# Designing an antibody against toxin RelG

The binder covers a face of the bacterial toxin RelG where a strand near the N-terminus runs alongside helices, presenting hydrophobic and charged side chains.

Target sequence: MPPAYRVVSTSHFARDYRTLIKRNPQVIPLIEAMIEALRQDPYNRTKQHRIKKLKGLKVGEGQWRIALGDYRIRYDIVGREVVLYTCKLRREAYRR

Starting antibody Fv: VH: EVQLVESGGGLVQPGGSLRLSCAASGFTFSSYPMSWVRQAPGKGLEWVATINNNGGSTYYLDSVKGRFTISRDSSKNTLYLQMNSLRAEDTAVYYCAPEISSGFLYWGQGTLVTVSS VL: DIQMTQSPSSLSASVGDRVTITCKASQNIYFNLAWYQQKPGKAPKTLIYLASILFTGVPSRFSGSGSGTDFTLTISSLQPEDFATYFCLQASSYPLTFGQGTKVEIK

A model of the two together, with the target as the first chain:
Amino acid sequence: MPPAYRVVSTSHFARDYRTLIKRNPQVIPLIEAMIEALRQDPYNRTKQHRIKKLKGLKVGEGQWRIALGDYRIRYDIVGREVVLYTCKLRREAYRR
Amino acid sequence: EVQLVESGGGLVQPGGSLRLSCAASGFTFSSYPMSWVRQAPGKGLEWVATINNNGGSTYYLDSVKGRFTISRDSSKNTLYLQMNSLRAEDTAVYYCAPEISSGFLYWGQGTLVTVSS
Amino acid sequence: DIQMTQSPSSLSASVGDRVTITCKASQNIYFNLAWYQQKPGKAPKTLIYLASILFTGVPSRFSGSGSGTDFTLTISSLQPEDFATYFCLQASSYPLTFGQGTKVEIK
Repeated sequence: MPPAYRVVSTSHFARDYRTLIKRNPQVIPLIEAMIEALRQDPYNRTKQHRIKKLKGLKVGEGQWRIALGDYRIRYDIVGREVVLYTCKLRREAYRR
Repeated sequence: EVQLVESGGGLVQPGGSLRLSCAASGFTFSSYPMSWVRQAPGKGLEWVATINNNGGSTYYLDSVKGRFTISRDSSKNTLYLQMNSLRAEDTAVYYCAPEISSGFLYWGQGTLVTVSS
Repeated sequence: DIQMTQSPSSLSASVGDRVTITCKASQNIYFNLAWYQQKPGKAPKTLIYLASILFTGVPSRFSGSGSGTDFTLTISSLQPEDFATYFCLQASSYPLTFGQGTKVEIK
């Protein structure tokens, strides 16, 4: 069986997570469910997740997006690592 | 009101078996990976095993692989640890905890396992 | 495996002192670090997760900082109830690994 991916958080993701938790601590299980999905299947090979690759972006900019409910995480895949860049509400998922 | 209540600890001889249980309430059990963490008397904390939120993946400390089995029953909000071929070095208080990507949120009070002849 | 080294192993301080405890990872763990407090005979309590997010109900005199390999827990004004052992945890990859602990004693 292929090993799980290592999922790591950037400073931007940490700030976003803190902001969302301050608004509503009940978001924790939703965010963590998305992270667990990325640990197992960041390319969405099972087609079980709301994941897509965004056009016109480079590695380091968050080429991928996963969604659950109103929340979005932007990430990149580098080897066996998933690097989390942003964690925002649907309307706030891109750069402001 | 998060509660985590471990049970099933006790005194057992080397080579014996025990099954630990952790009854969880006050949070959405099925949303979190669950972990066992142990602490030998007078020593530090040691991660033992994790089972992911749907039970599809398990991870073990190398020294317990093949001897311990982590499992969960979401209908009963209960985490289990089946411990076989117990050794003196497994003597510890065993805690259960929900895991997040950056650590553990809540901790139970622990159940003591003593492996001694 | 990622090793976590805490400094110091123990310290003594007076009520009101600023206390710092450091944790060093053998590899880059980004922000995937937590801090715990444990009193004798008690279960650990979560203080901080994701390096700097204060867990619910934790007094504001506790703070966490750092990223990558170097992390710090700070108690801005030590209180009598803060004597305990403190542990860091890396949660970036399995096996999850704790630091060896820092015992804080009140003079």

Binder residues are marked HC (heavy chain) or LC (light chain), numbered sequentially along each chain; unmarked residues belong to RelG. All structures and binding outcomes here are computed, not measured. Each trial modifies the template, the best design so far, and is compared with it.

## Trial 1: HC P33K, HC N53K, LC Y30R, LC S92R

Problem: Are these changes predicted to be beneficial, detrimental or neutral?

Solution: Strongly detrimental, by prediction. In the template, HC P33 and HC N53 graze E36, LC Y30 lies against V8 and S9, and LC S92 hydrogen-bonds to R6. The variant has no reliable pose. Lysines might suit E36, whereas arginine beside R6 risks repulsion, but this trial cannot separate their effects.

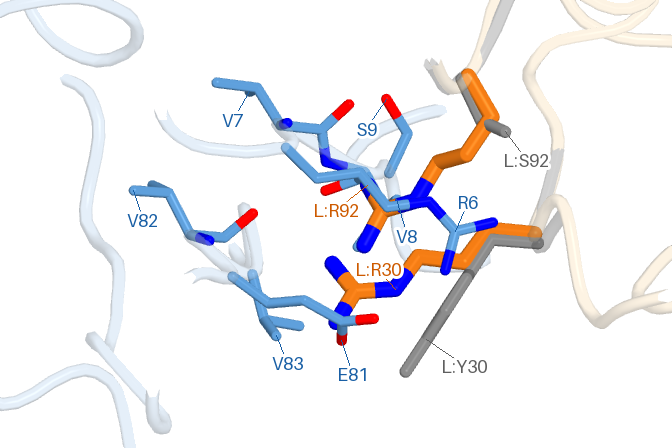
LC Y30R and LC S92R overlaid on the template's pose near R6, V8 and S9, with old side chains gray, new ones orange and target residues blue. Throughout, dashed lines are the polar contacts of just the one model drawn; the text goes by what most predictions agree on, which may be fewer bonds.

## Trial 2: HC N52E

Problem: What's the predicted binding verdict on HC N52E?

Solution: Unfavorable: much weaker predicted binding. This CDR-H2 asparagine sits at the fringe of E36 and Q40. Glutamate leaves the pose uncertain, plausibly because it brings negative charge toward E36.

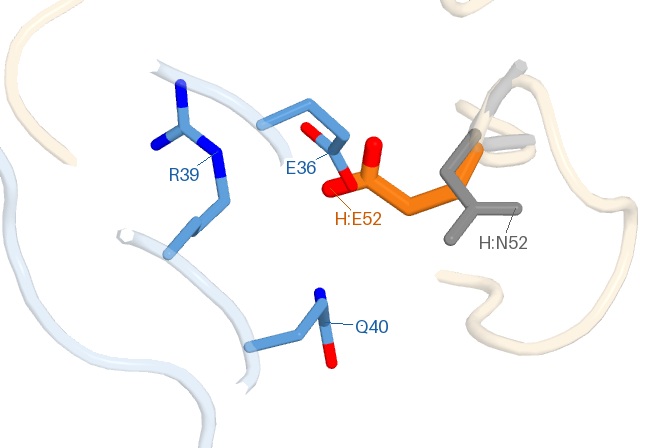
HC N52E overlaid on the template's pose, with E36, R39 and Q40.

## Trial 3: LC Y30K

Problem: What's the likely effect of LC Y30K?

Solution: Likely a large loss in binding. The CDR-L1 tyrosine covers V8 and S9; lysine keeps only V8, although LC S92 now leans against R6. A flexible, charged chain probably covers this strand less well than a flat ring.

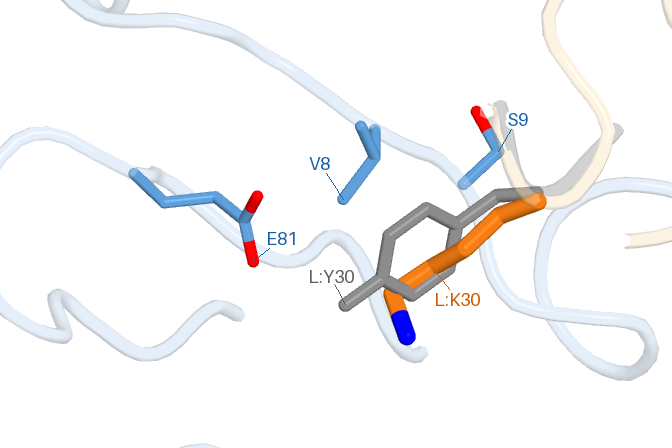
LC Y30K beside V8, S9 and E81.

## Trial 4: HC S57D

Problem: Is HC S57D predicted to be affinity-enhancing, affinity-reducing or affinity-neutral?

Solution: Affinity-reducing in the model. The CDR-H2 serine has no consistent partner. Aspartate reaches Q40 but also approaches E36, and repulsion between the carboxylates probably outweighs the added contact.

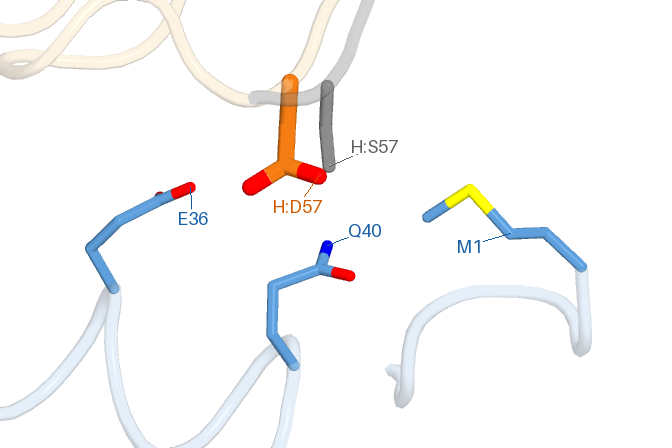
HC S57D beside E36 and Q40.

## Trial 5: LC S92E

Problem: Is the LC S92E variant a stronger predicted binder than the template?

Solution: No, it is predicted to be much weaker. The CDR-L3 serine hydrogen-bonds to R6. Glutamate could in principle form a salt bridge there, yet no dependable pose emerges. The position may lack room for a longer side chain.

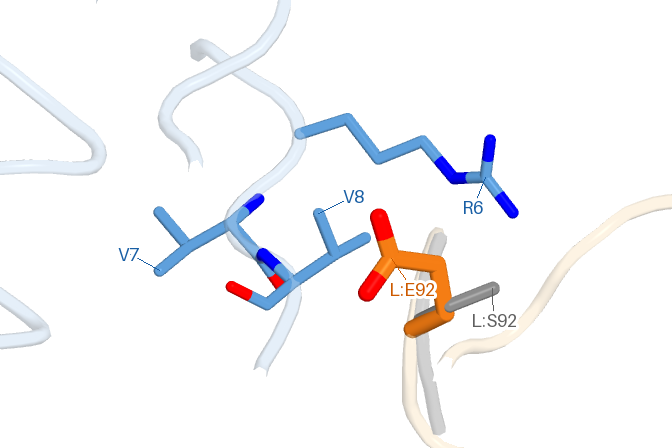
LC S92E overlaid on the template's pose, with R6, V7 and V8.

## Trial 6: HC I100T, LC Y30H, LC F31K, LC S52G

Problem: Would these changes be expected to make the binder better?

Solution: Probably not; it looks worse. HC T100 keeps the isoleucine's contact with E32. LC H30 holds V8 but loses S9. LC K31 gains a backbone hydrogen bond with S9 while giving up phenylalanine's contact with T10, and LC G52 lacks the hydroxyl that bonded to R18. Together, the losses seem to outweigh the gain.

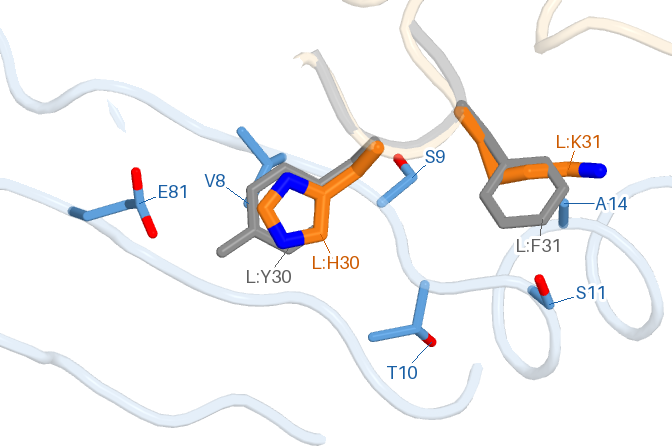
LC F31K and LC Y30H along V8, S9, T10, S11 and A14.

## Trial 7: HC Y32D

Problem: Choose one predicted label for HC Y32D: beneficial, detrimental or neutral.

Solution: Strongly detrimental, as modelled. The CDR-H1 tyrosine rests on P29, a natural partner for an aromatic ring. With aspartate, the pose is unresolved. Removing the ring and adding an acid near the target's E32 may both hurt.

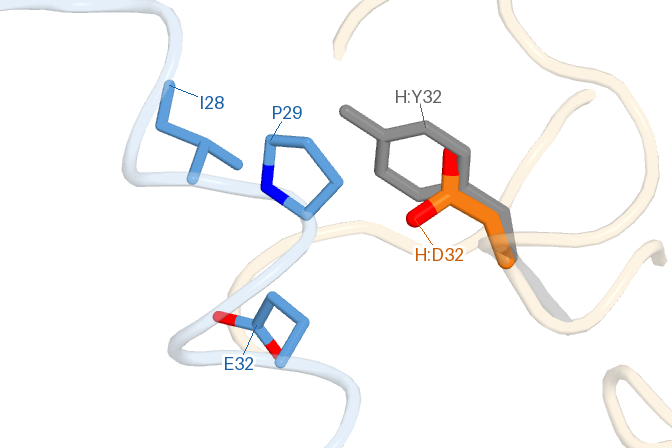
HC Y32D overlaid on the template's pose, with I28, P29 and E32.

## Trial 8: LC Y30R

Problem: What's the computed binding verdict on LC Y30R alone?

Solution: Unfavorable: far weaker computed binding. Tyrosine's contacts with V8 and S9 give way to an uncertain pose. As with lysine, a long cation seems a poor substitute for the ring. This change from trial 1 is damaging even without the others.

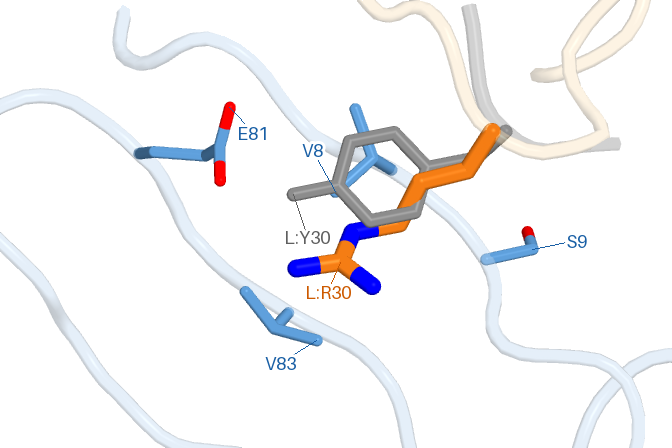
LC Y30R near V8, S9, E81 and V83.

## Trial 9: HC Y32G, HC N53H, LC I53Y, LC S92F

Problem: What's the likely effect of this combination?

Solution: Likely a large loss in binding. The changes replace the ring on P29 (HC Y32), a glancing contact with E36 (HC N53), the side chain against R18 (LC I53) and a hydrogen-bond partner of R6 (LC S92). The model cannot place the variant reliably. Lost packing and added bulk are both possible causes.

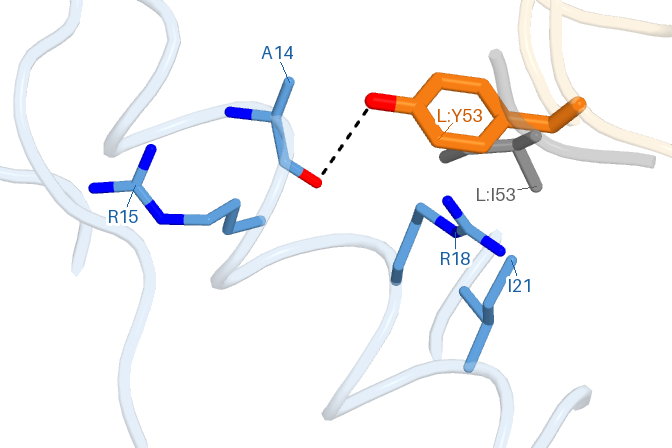
LC I53Y near A14, R18 and I21.

## Trial 10: LC S92R

Problem: Categorise the prediction for LC S92R alone: affinity-enhancing, affinity-reducing or affinity-neutral.

Solution: Sharply affinity-reducing, by prediction. The serine that bonds to R6 is gone, and no trustworthy pose remains. Repulsion from R6 may contribute, but glutamate fares badly too, so size or loss of the hydroxyl explains the pair better than charge.

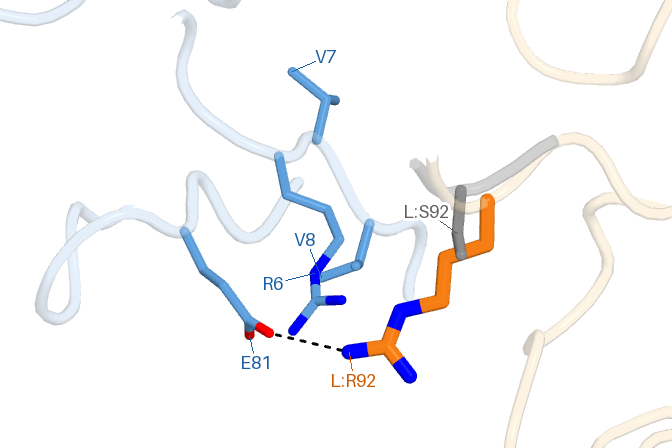
LC S92R near R6, V7 and V8.

## Trial 11: LC N28F, LC Y30W, LC Y49R, LC L50F

Problem: Is this variant a stronger predicted binder than the template?

Solution: No, its predicted binding is far weaker. LC F28 retains the backbone hydrogen bond to R6. LC W30 extends from V8 and S9 to T10 and V83, and LC F50 adds S9 and F13 to leucine's A14 and Y17. Framework LC R49 trades packing against I21 for a hydrogen bond to Y17, while LC F31 loses S9. The contacts do not explain so large a drop; touching more of the target need not mean fitting it better.

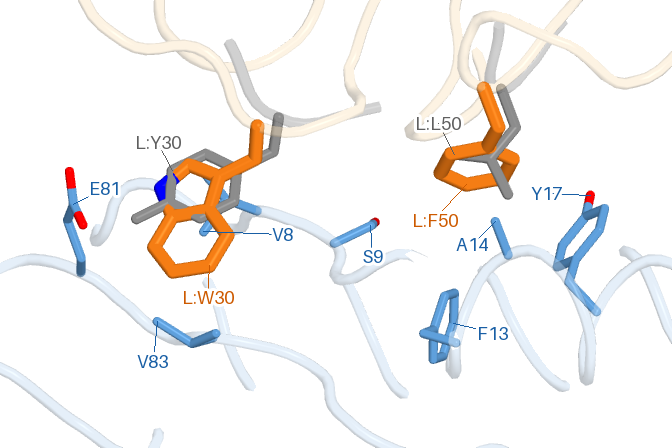
LC Y30W and LC L50F with V8, S9, F13, A14, Y17 and V83.

## Trial 12: LC I29Q

Problem: Would LC I29Q be expected to make the binder better?

Solution: Probably, yes. Isoleucine only brushes R6, and glutamine only brushes R6 and V8. The gains appear nearby: LC I2 meets R6, LC Y30 reaches V83, and LC N32 adds a hydrogen bond to S9. The effect is probably indirect, through how CDR-L1 sits. This variant becomes the template.

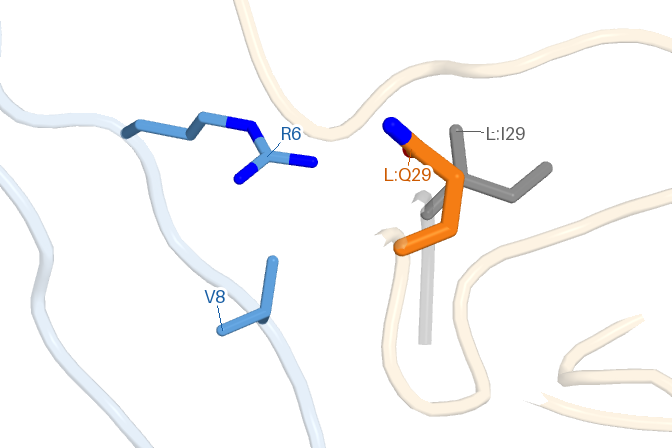
LC I29Q near R6 and V8.

## Trial 13: HC I100P, LC S92P, LC S93W, LC Y94K

Problem: Is this set predicted to be beneficial, detrimental or neutral?

Solution: Strongly detrimental in the model, with no credible pose. In the template, HC I100 lies against E32, LC S93 against R6 and LC Y94 against R39. LC S92 hydrogen-bonds to R6 and, through its backbone, to V7 and R39. Proline removes a backbone donor and restricts loop shape, and lysine could repel R39, but no single cause is isolated.

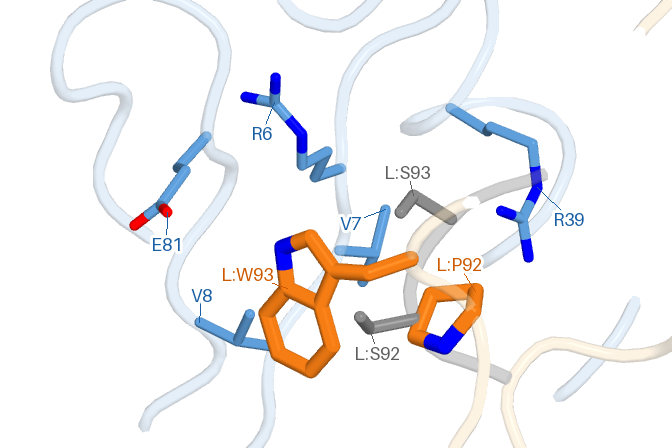
LC S92P and LC S93W near R6, V7 and R39.

## Trial 14: HC N52T, HC S102F, LC Q29I, LC F31H

Problem: What's the predicted binding verdict on these changes?

Solution: Favorable: stronger predicted binding. In CDR-H3, HC S102 has no lasting contact, whereas phenylalanine nestles against F13, Y17 and I35, a hydrophobic patch suited to its ring. LC H31 keeps the backbone bond with S9 and the contacts from S9 to S11, and adds A14. HC T52, like asparagine, only skims E36. LC Q29I restores the starting isoleucine at the edge of R6.

Elsewhere, HC S101 gains a hydrogen bond to R39 and LC Y30 one to E81, while LC I2 and LC S92 lose packing against R6, and LC N32 against V8. Filling the patch is an attractive explanation, but the credit belongs to the set, which is carried forward as the template.

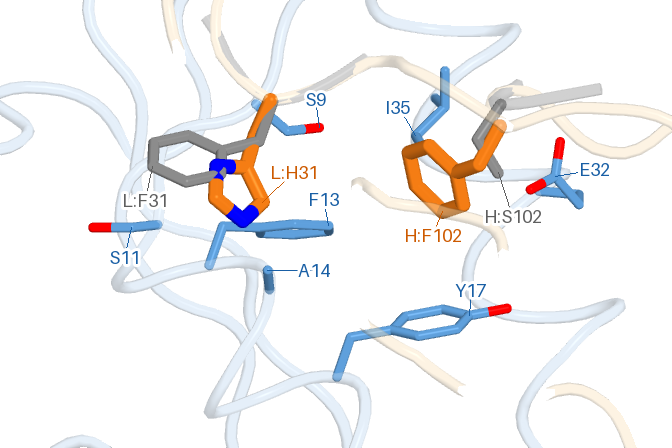
LC F31H and HC S102F with S9, S11, F13, A14, Y17 and I35.

## Trial 15: HC S57N

Problem: What's the likely effect of HC S57N?

Solution: Likely no real change in binding. Serine now grazes E36 and Q40, and asparagine hydrogen-bonds to E36. The neutral amide avoids aspartate's charge conflict, but its bond may merely replace one with water. The template keeps serine.

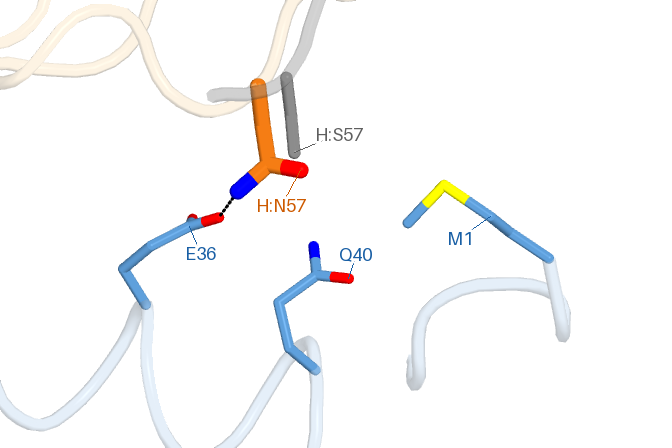
HC S57N beside E36 and Q40.

## Trial 16: LC S52D

Problem: Is LC S52D expected to be affinity-enhancing, affinity-reducing or affinity-neutral?

Solution: Affinity-neutral, as computed. The CDR-L2 serine already hydrogen-bonds to R18; aspartate makes a salt bridge and a backbone hydrogen bond with it. The cost of stripping water from the charges may cancel the benefit. Serine stays.

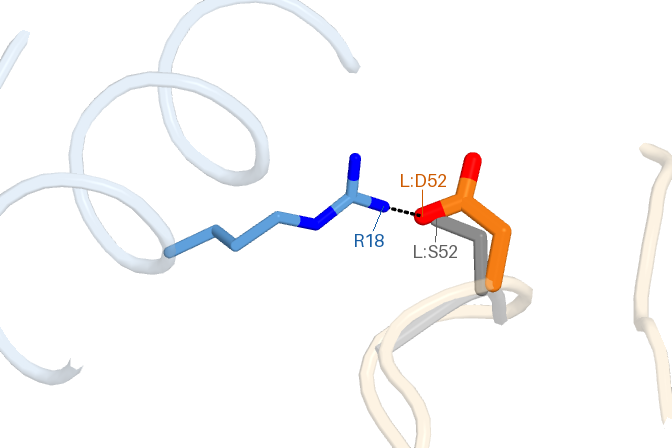
LC S52D beside R18.

## Trial 17: LC Y30E

Problem: Is the LC Y30E variant a stronger predicted binder than the template?

Solution: No, it is modelled as much weaker. Tyrosine covers V8 and V83 and hydrogen-bonds to E81. Glutamate touches V8 and S9 but loses V83 and E81, and LC H31 loses packing against S9. New contacts from HC T52 and HC Y59 to E36, and from LC N32 to the V7 backbone, do not compensate. Since both charges fare badly here, the tyrosine itself probably matters.

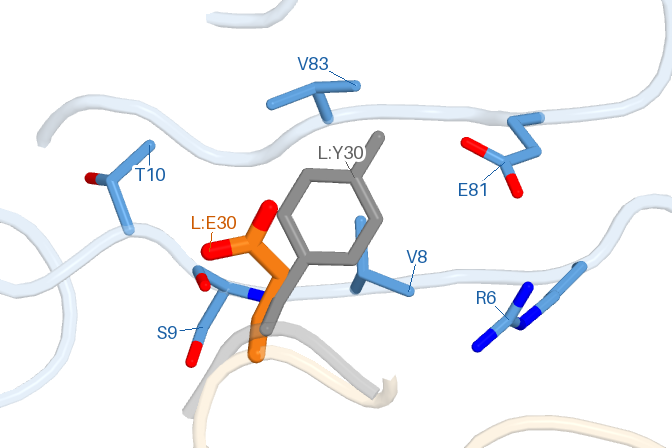
LC Y30E with V8, S9, E81 and V83.

## Trial 18: HC S31G, HC F102Y, LC I29L, LC Y49F

Problem: Would these changes be expected to make the binder better?

Solution: Probably not; it looks worse. HC Y102 keeps Y17 but loses F13 and I35, perhaps because its hydroxyl suits the hydrophobic patch poorly. HC G31 loosens the contact with P29, LC F49 shifts from Y17 to I21, and LC L29 stays peripheral. LC Y30 loses its bond to E81, while HC T52 gains packing against E36. Any of the changes could contribute.

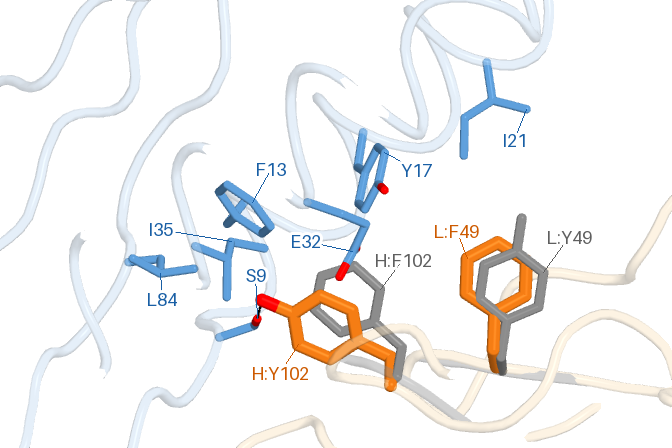
HC F102Y and LC Y49F with F13, Y17, I21 and I35.

## The resulting design

The best design comes from trial 14 and differs from the start by HC N52T, HC S102F and LC F31H. It is predicted to bind better than the start, with a confidently modelled interface.

Final sequence: VH: EVQLVESGGGLVQPGGSLRLSCAASGFTFSSYPMSWVRQAPGKGLEWVATITNNGGSTYYLDSVKGRFTISRDSSKNTLYLQMNSLRAEDTAVYYCAPEISFGFLYWGQGTLVTVSS VL: DIQMTQSPSSLSASVGDRVTITCKASQNIYHNLAWYQQKPGKAPKTLIYLASILFTGVPSRFSGSGSGTDFTLTISSLQPEDFATYFCLQASSYPLTFGQGTKVEIK

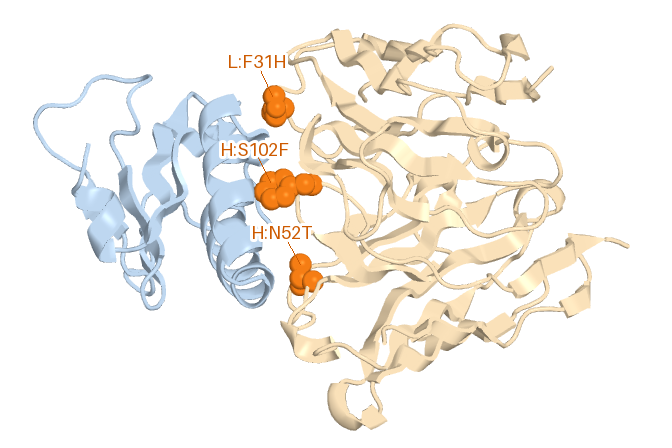
The final complex, with RelG pale blue, the binder pale orange and side chains that differ from the start as orange spheres.

## What RelG wants from a binder

Along the target's R6–S9 strand, the predictions favor tyrosine at LC 30, covering V8 and V83 and bonding to E81, and a small serine at LC 92 beside R6. LC N28, LC H31 and LC N32 add hydrogen bonds to this strand.

On the helices, they favor a ring at HC 32 near I28 and P29, and phenylalanine at HC 102 against F13, Y17 and I35, though the latter is tested only in combination. HC I100 and HC S101 engage E32, while LC Y49, LC L50 and LC I53 cover the stretch from A14 to R18. Serine and aspartate serve about equally at LC 52, facing R18.

The predictions disfavor acids at HC 32 and at HC 52 or HC 57 near E36, and long charged side chains of either sign at LC 30 or LC 92. Extra bulk or an additional polar bond does not by itself bring a predicted gain.